Interviewer: The target is the Hpt domain-containing protein from Sunxiuqinia elliptica: MSNKKNITSYSLKTVRAFAQDDEQSLRLILQSFVSSSQENLQRLKHDLKEGDSDELAELAHKMLAMFRQLEADEIVQLLKQLEEKNTPFEQREARAQQVIPLIEQLLQEIKTSYQLH

The starting antibody Fv, numbered sequentially along each chain, is: VH: EVQLQESGPSLVKPSQTLSLTCSVTGDSVTSGIWSWIRKFPGNKLEYMGYINYRGSTFYHPSLKSRISITRDTSKNQYYLQLNSVTTEDTATYYCARNSGKYWGQGTSVTVSS VL: DIVLTQSPATLSVTPGDSVSLSCRASQSVLILLHWYQQKSHESPRLLIKYASTLESGIPSRFSGSGSGTDFTLSINSVETEDFGMYFCQQKLSDPYTFGGGTKLEIK

Co-folded model of the target and the binder:
């Protein structure tokens, strides 16, 4: 069986520009992103457990701004679908099941590449 | 905007069943999570339980043998039943949307002979 | 059950003072900690959700911080309408629980 993992596309070009090519600044920005994203995942899983449509949409909206800066297009498209309150919650729940592992994989790759917590 | 209104008796005798209604306007009781919370004399708040968008319920373990939360989607209402009340159930009862954004005004219930 | 301990129980201040209210959890609640205000004869009002997110319509003088077990609600320059009870609530683990409250009163 293949050990190849699904890896979502992303780019650090914008984040590196903010860091002005300083490695310590880059690590601080990425650490902040990783920490905030881990907290948002905790919130996402909680909102799904409770079936809280309004909180899920608010959270998705918040997360969109962060992942757009990484040009993580697949994650962005799934988050847009979570944001849409007019979509039945079961469909949004299914999109969340798709996006969670993608976000976890992206965070793990960043943490490993930059030796973050 | 979403509004919640509690209704029911203000006085209930020990061993009877307390029945409260929450009437909801501005949103559907099938859209989100709808809670019952009570405030005891002395300002202690207790989260009693909820009913979610699928109609599933959660109850505080200390109340689980006596509590029921149900809904009527055609009336856009949800309900609290608390069986076998004692004076320790004297409190102000609130219905609330679980996000904490919307609360009813509260209804004072006294359990007394 | 997760116990939330709020301190101080009562805080007497003059309008214009800045204050901090503490909520400590008996075990980690991550960021699933919310703050409410309740004035006399009113229903609770959500101030801060998820430890630090200001609820829409709440004045910016309110802020929240913390994660895990130690949380703080801060009010910068208390106004006369801010006097009342303040409660924290955790929503990590069933049953959801409230703290015992802090009374903010005029000195």
């Amino acid at each position: 069986m293949s050990n190849k993992k699904n890896i979502t596309s992303y780019s650090l070009k914008t984040v590196r520009a903010f860091a002005q090519d300083d490695e310590q600044s880059l690590r601080l920005i990425l650490q902040s992103f990783v920490s905030s994203s881990q907290e948002n995942l905790q919130r996402l899983k909680h909102d799904l457990k409770e079936g809280d449509s309004d909180e899920l949409a608010e959270l998705a909206h918040k997360m969109l701004a962060m992942f757009r800066q990484l040009e993580a297009d697949e994650i962005v498209q799934l988050l847009k679908q979570l944001e849409e309150k007019n979509t039945p919650f079961e469909q949004r729940e299914a999109r969340a099941q798709q996006v969670i592992p993608l976000i976890e994989q992206l965070l793990q790759e960043i943490k490993t590449s930059y030796q973050l917590h | 905007e979403v509004q919640l209104q509690e209704s029911g008796p203000s006085l209930v005798k020990p061993s009877q069943t307390l029945s409260l209604t929450c009437s909801v306007t501005g949103d559907s009781v099938t859209s989100g999570i709808w809670s019952w919370i009570r405030k005891f004399p002395g300002n202690k708040l207790e989260y009693m339980g909820y009913i979610n968008y699928r109609g599933s319920t959660f109850y505080h373990p200390s109340l689980k043998s006596r509590i029921s939360i149900t809904r009527d989607t055609s009336k856009n209402q949800y309900y609290l039943q608390l069986n076998s009340v004692t004076t320790e159930d004297t409190a102000t009862y609130y219905c609330a949307r679980n996000s904490g954004k919307y609360w009813g005004q509260g209804t004072s219930v006294t359990v007394s002979s | 059950d997760i116990v939330l301990t709020q301190s101080p129980a009562t805080l007497s201040v003059t309008p214009g003072d800045s204050v901090s209210l503490s909520c400590r959890a008996s075990q980690s609640v991550l960021i699933l900690l919310h703050w409410y205000q309740q004035k006399s004869h009113e229903s609770p009002r959500l101030l801060i959700k998820y430890a630090s997110t200001l609820e829409s319509g709440i004045p910016s003088r309110f802020s929240g911080s913390g994660s895990g077990t130690d949380f703080t609600l801060s009010i910068n320059s208390v106004e006369t309408e801010d006097f009342g009870m303040y409660f924290c609530q955790q929503k990590l683990s069933d049953p959801y629980t409230f703290g015992g409250g802090t009374k903010l009163e005029i000195k």

Designer: All structures and outcomes here are computed predictions, untested by experiment.

Interviewer: The first trial is heavy S99P with light I31L. The serine grazes target D52 and E55, and the isoleucine rests against target E39. Does the pair compromise recognition?

Designer: Yes, predicted recognition suffers, so the starting design stays the running best. No reliable pose emerges. Proline may distort CDR-H3, but either mutation could be responsible.

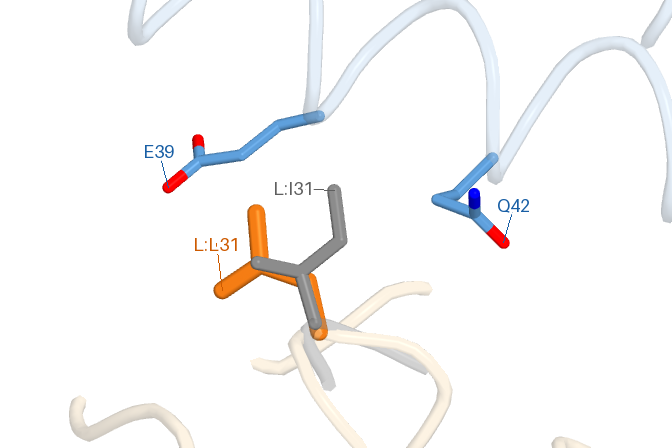
Light I31L is shown with the old side chain gray, the new one orange, and target E39 and Q42 blue. Only one of the repeated predictions is pictured each time, with dashes for its possible hydrogen bonds; a bond that most other predictions lack is treated as absent in the text.

Interviewer: In heavy G32N/I33R/Y53R, the glycine skims target G51, the isoleucine meets target E50, and the tyrosine lies against target G51 and F89. Does this improve binding, or is it a liability?

Designer: It greatly improves predicted binding and becomes the running best. Heavy R33 forms a salt bridge with target E50 and a hydrogen bond to the target K49 backbone. Heavy R53 keeps the tyrosine's contacts and bonds to the target G51 backbone, while heavy N32 makes only glancing contact. Positive charge probably suits this acidic surface, though no mutation is isolated.

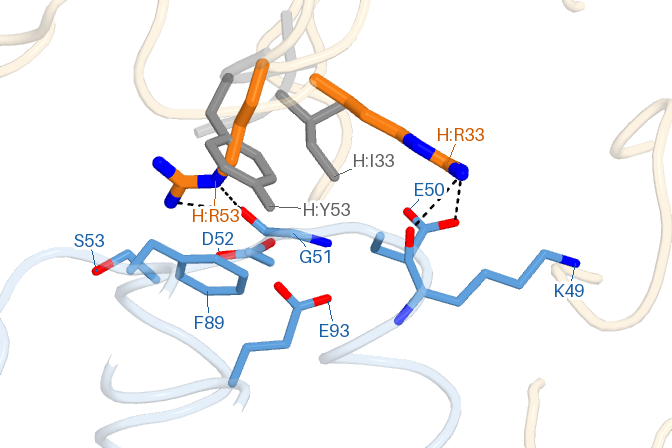
Heavy I33R/Y53R appears with target K49, E50, G51 and F89.

Interviewer: Heavy S99D with light I31F replaces a serine brushing target D52 and the isoleucine on target E39. Is affinity left intact?

Designer: Predicted affinity actually increases, and both are carried forward. Light F31 spans target E39, Q42 and R43, so its ring plausibly covers the helix better. Heavy D99 meets target D52 but lies near the like charges of target D54 and E55, leaving its own value unclear. Heavy N32 and N98 gain hydrogen bonds, while heavy R53 and light L30 lose some packing.

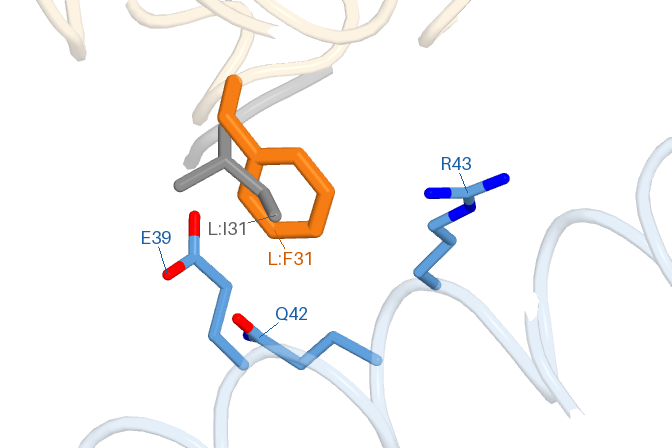
Light I31F appears with target E39, Q42 and R43.

Interviewer: Heavy N32 now bonds to the target S53 backbone, and heavy R53 bonds to target G51 while touching F89. Does heavy N32Y/R53K compromise recognition?

Designer: Yes, severely, in the model. Heavy Y32 trades the backbone bond for packing against target S53 and a bond to D54, while heavy K53 largely mimics arginine. Heavy N98 loses its bond to target D52, so a disturbed hydrogen-bond network may be the cost.

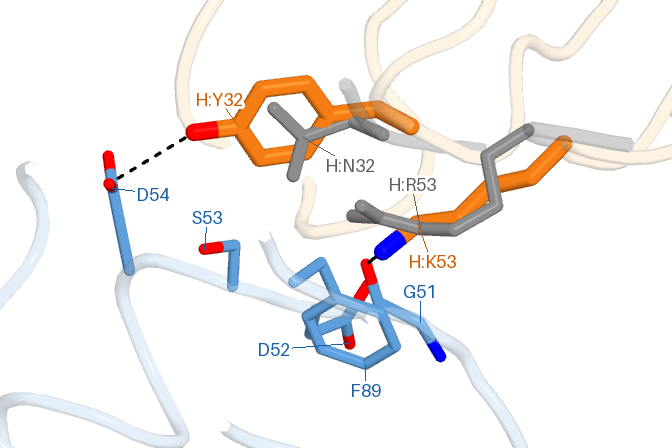
Heavy N32Y/R53K appears with target G51, S53, D54 and F89.

Interviewer: Heavy R33E/K101R changes the arginine holding target E50 and K49, and a lysine paired with target E55 and E58. Is that an improvement or a liability?

Designer: It's a large predicted liability, with no dependable pose. Heavy K101R preserves charge, so the likelier cause is heavy E33 repelling target E50.

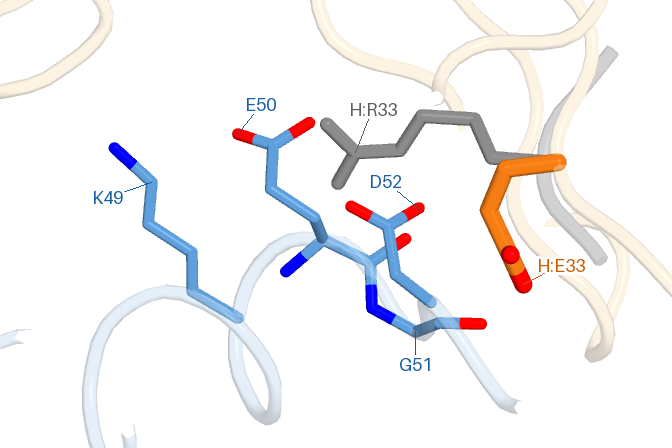
Heavy R33E appears with target K49, E50 and D52.

Interviewer: Heavy R54 forms a salt bridge with target E93, and light L32 leans on target H46. Does heavy R54G with light L32Y leave affinity intact?

Designer: Computed affinity actually rises, giving a new running best. Light Y32 stays against target H46, where an aromatic ring may fit better. Heavy G54 has no lasting contact and heavy R53 loses its backbone bond, but heavy N98, light T53 and light K91 gain hydrogen bonds to target E50, R43 and H46, respectively. The E93 bridge appears dispensable here.

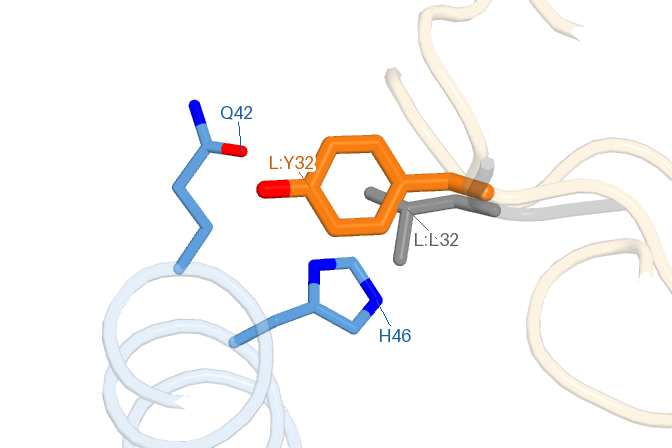
Light L32Y appears with target Q42 and H46.

Interviewer: Heavy N32D with light Y32W alters the asparagine bonded to target S53 and the tyrosine on target H46. Is recognition compromised?

Designer: Yes, predicted recognition falls sharply, and the pose is uncertain. Aspartate may be repelled by target D52 and D54, or tryptophan may be too bulky.

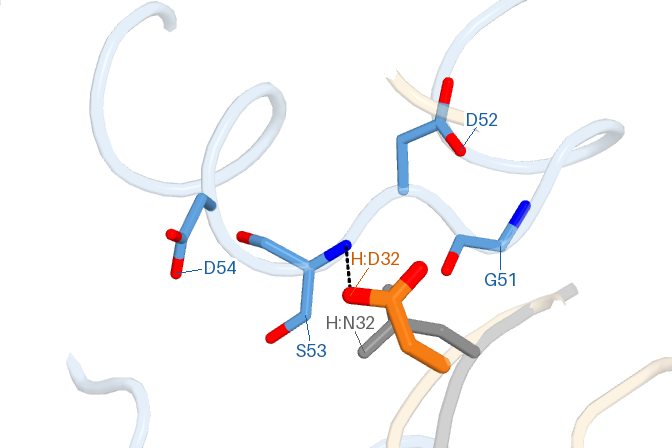
Heavy N32D appears with target D52, S53 and D54.

Interviewer: Heavy R53Y with light Y32L restores starting residues where arginine touches target F89 and tyrosine touches target H46. Does that help binding or hurt it?

Designer: It hurts predicted binding. Heavy Y53 contacts target G51 and F89 and bonds to E93, and light L32 still meets target H46. However, light F31, Y50 and T53 lose contacts with target E39, H46 and R43, respectively. A looser fit along that helix may outweigh the gains.

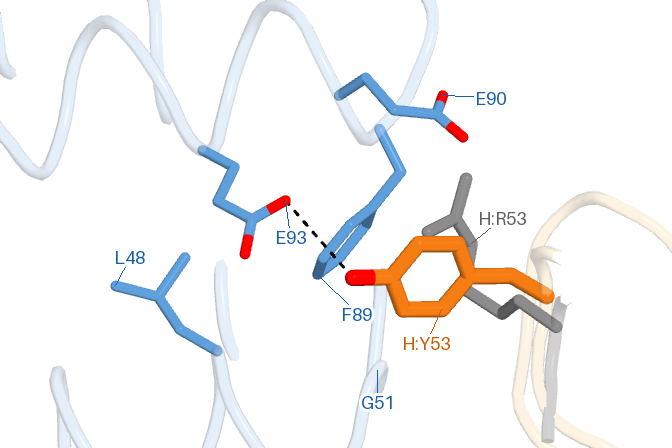
Heavy R53Y appears with target G51, F89 and E93.

Interviewer: In light F31P/K49R/L92F, the phenylalanine covers target E39, Q42 and R43, the framework lysine pairs with target E55 and E58, and the leucine hardly reaches target K49. Does affinity hold?

Designer: No, modelled affinity drops steeply. Light R49 keeps the salt bridges, but neither light P31 nor F92 makes steady contact. Losing the ring on the helix is the likeliest explanation, despite a new bridge from light K91 to target D52.

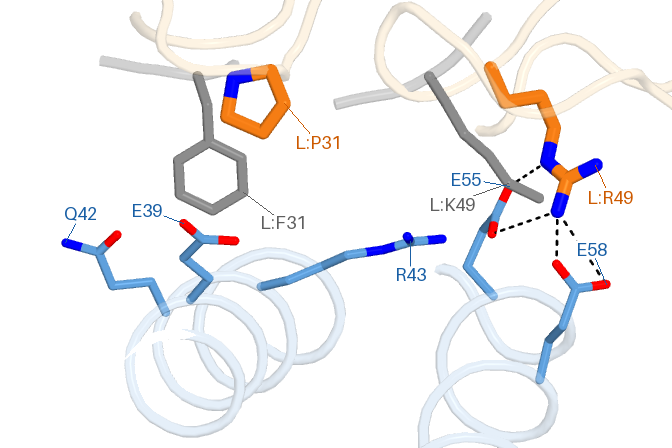
Light F31P/K49R appears with target E39, Q42, R43, E55 and E58.

Interviewer: Light Y50 lies against target R43 and H46 and hydrogen-bonds to D47, while light Y96 touches and bonds to target E50. Does light Y50F/Y96W compromise recognition?

Designer: Yes, it is predicted to be far poorer, with no trustworthy pose. Both replacements are aromatic but lack the hydroxyl, suggesting that at least one of those bonds to the target's carboxylates matters.

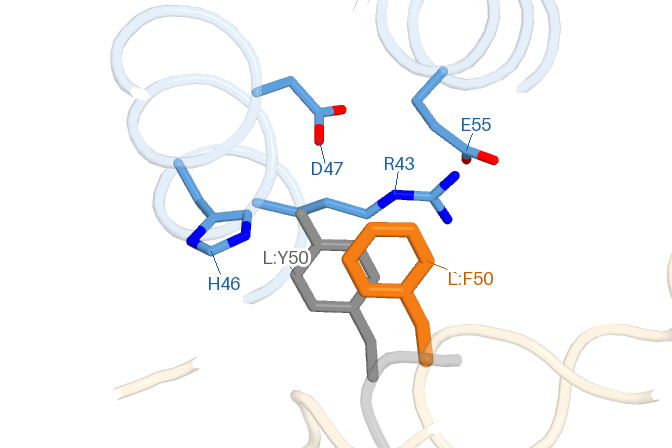
Light Y50F appears with target R43, H46 and D47.

Interviewer: Heavy R33Y with light F31Y replaces the arginine on target K49 and E50 and the phenylalanine across target E39, Q42 and R43. Is it a gain or a liability?

Designer: It's a serious liability for computed binding, and the model cannot place the antibody reliably. Losing the salt bridge to target E50 is a plausible cause, though the added light-chain hydroxyl could also contribute.

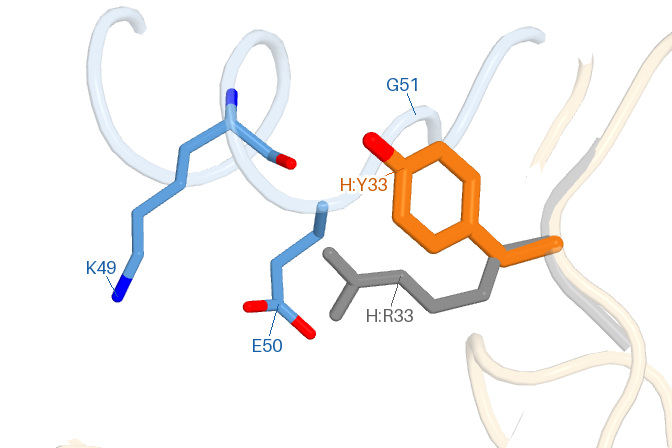
Heavy R33Y is laid onto the earlier design's pose beside target K49, E50 and G51.

Interviewer: Take heavy N32D/R97Y with light L92V. The asparagine bonds to target S53, the arginine forms a salt bridge with target D54, and the leucine grazes target K49. Is affinity preserved?

Designer: No, expected affinity is much lower, without a clear pose. Adding an acid and removing a positive charge probably both work against this acidic patch.

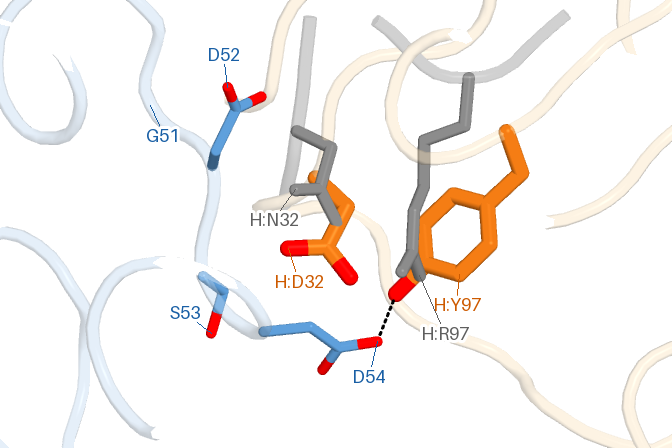
Heavy N32D/R97Y appears with target D52, S53 and D54.

Interviewer: Now heavy R33Y comes with light F31Y/Y50V. The arginine holds target K49 and E50, the phenylalanine covers target E39, Q42 and R43, and the tyrosine engages target R43, H46 and D47. Does recognition suffer?

Designer: Yes, heavily, by prediction, and no pose is convincing. Valine gives up both ring and hydroxyl, but the other mutations already fare badly without it, so its effect is unknown.

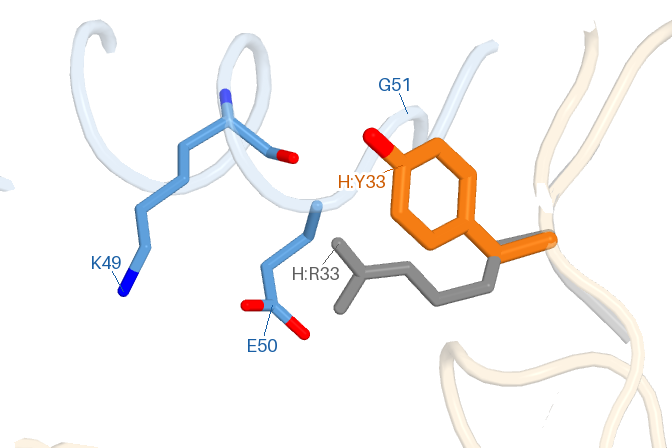
Heavy R33Y is overlaid on the earlier design's pose near target K49, E50 and G51.

Interviewer: Heavy N32F with light Y32K changes the partners of the target S53 backbone and target H46. Does it improve binding, or is it a liability?

Designer: It's a major predicted liability, and the contacts are unresolved. Phenylalanine cannot make asparagine's side-chain hydrogen bond, and lysine may be a poor partner for the histidine.

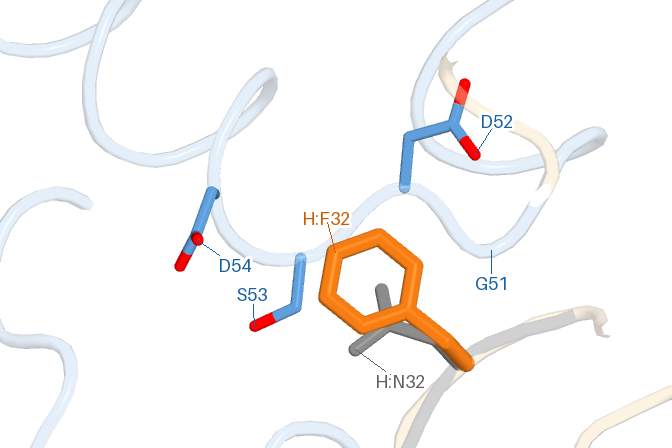
Heavy N32F is laid onto the earlier design's pose beside target D52, S53 and D54.

Interviewer: Heavy R53 rests on target F89, and light K49 bridges to target E55 and E58, near R43. Does heavy R53L with light K49D leave affinity intact?

Designer: No, predicted affinity plunges, with no settled pose. Aspartate might suit target R43, but repulsion from the glutamates probably dominates. The leucine's share can't be separated.

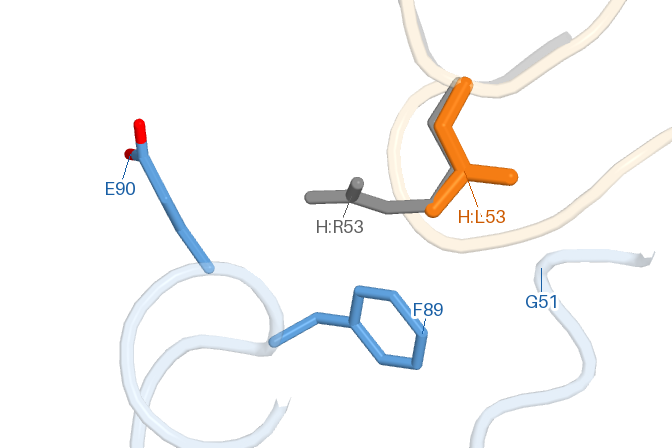
Heavy R53L is overlaid on the earlier design's pose near target G51, F89 and E90.

Interviewer: Heavy R97Y with light Y32W replaces the arginine paired with target D54 and the tyrosine against target H46. Does it compromise recognition?

Designer: Yes, modelled recognition is far worse, and the pose is unreliable. A lost salt bridge or an oversized ring could explain it, but neither mutation appears alone.

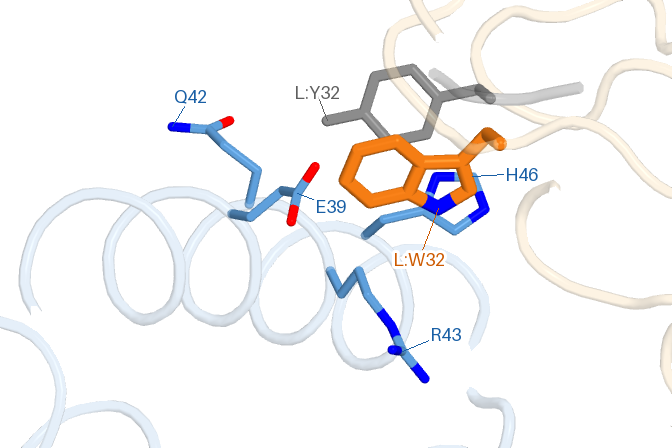
Light Y32W appears with target Q42, R43 and H46.

Interviewer: Which design is best overall?

Designer: The one carrying heavy G32N/I33R/Y53R/R54G/S99D and light I31F/L32Y. It has a confidently modelled interface and is predicted to bind far better than the start: VH: EVQLQESGPSLVKPSQTLSLTCSVTGDSVTSNRWSWIRKFPGNKLEYMGYINRGGSTFYHPSLKSRISITRDTSKNQYYLQLNSVTTEDTATYYCARNDGKYWGQGTSVTVSS VL: DIVLTQSPATLSVTPGDSVSLSCRASQSVLFYLHWYQQKSHESPRLLIKYASTLESGIPSRFSGSGSGTDFTLSINSVETEDFGMYFCQQKLSDPYTFGGGTKLEIK

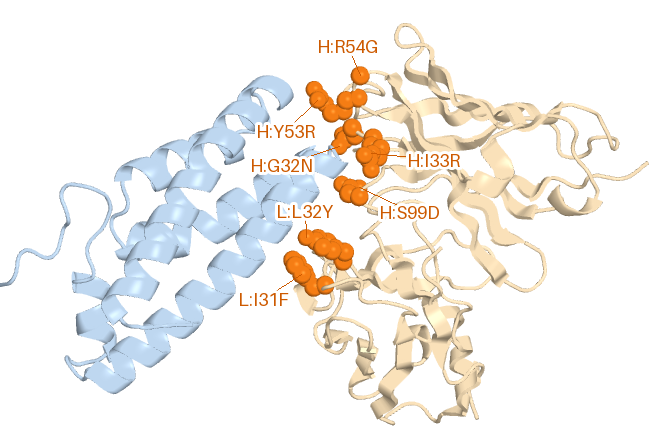
The whole final complex shows the target pale blue, the binder pale orange, and side chains that differ from the start as orange spheres.

Interviewer: What does this target want from a binder?

Designer: The predictions favor positive side chains facing its acids: heavy R33 at target E50, supported by light K91; heavy R97 at target D54; and heavy K101 and light K49 at target E55 and E58.

They also favor aromatic rings along the target helix from E39 to H46, supplied by light F31, Y32 and Y50. Neutral hydrogen-bonding groups complete the fit: heavy N32 at the target S53 backbone, heavy N98 at target E50 and D52, and the light Y50 and Y96 hydroxyls at target D47 and E50. Heavy R53 covers target F89.

They disfavor reversing or removing those positive charges, putting acids or large rings at heavy 32, stripping those hydroxyls, and replacing light F31 with proline or light Y32 with leucine, lysine or tryptophan. Because the mutations come in groups, each single-position preference remains an inference.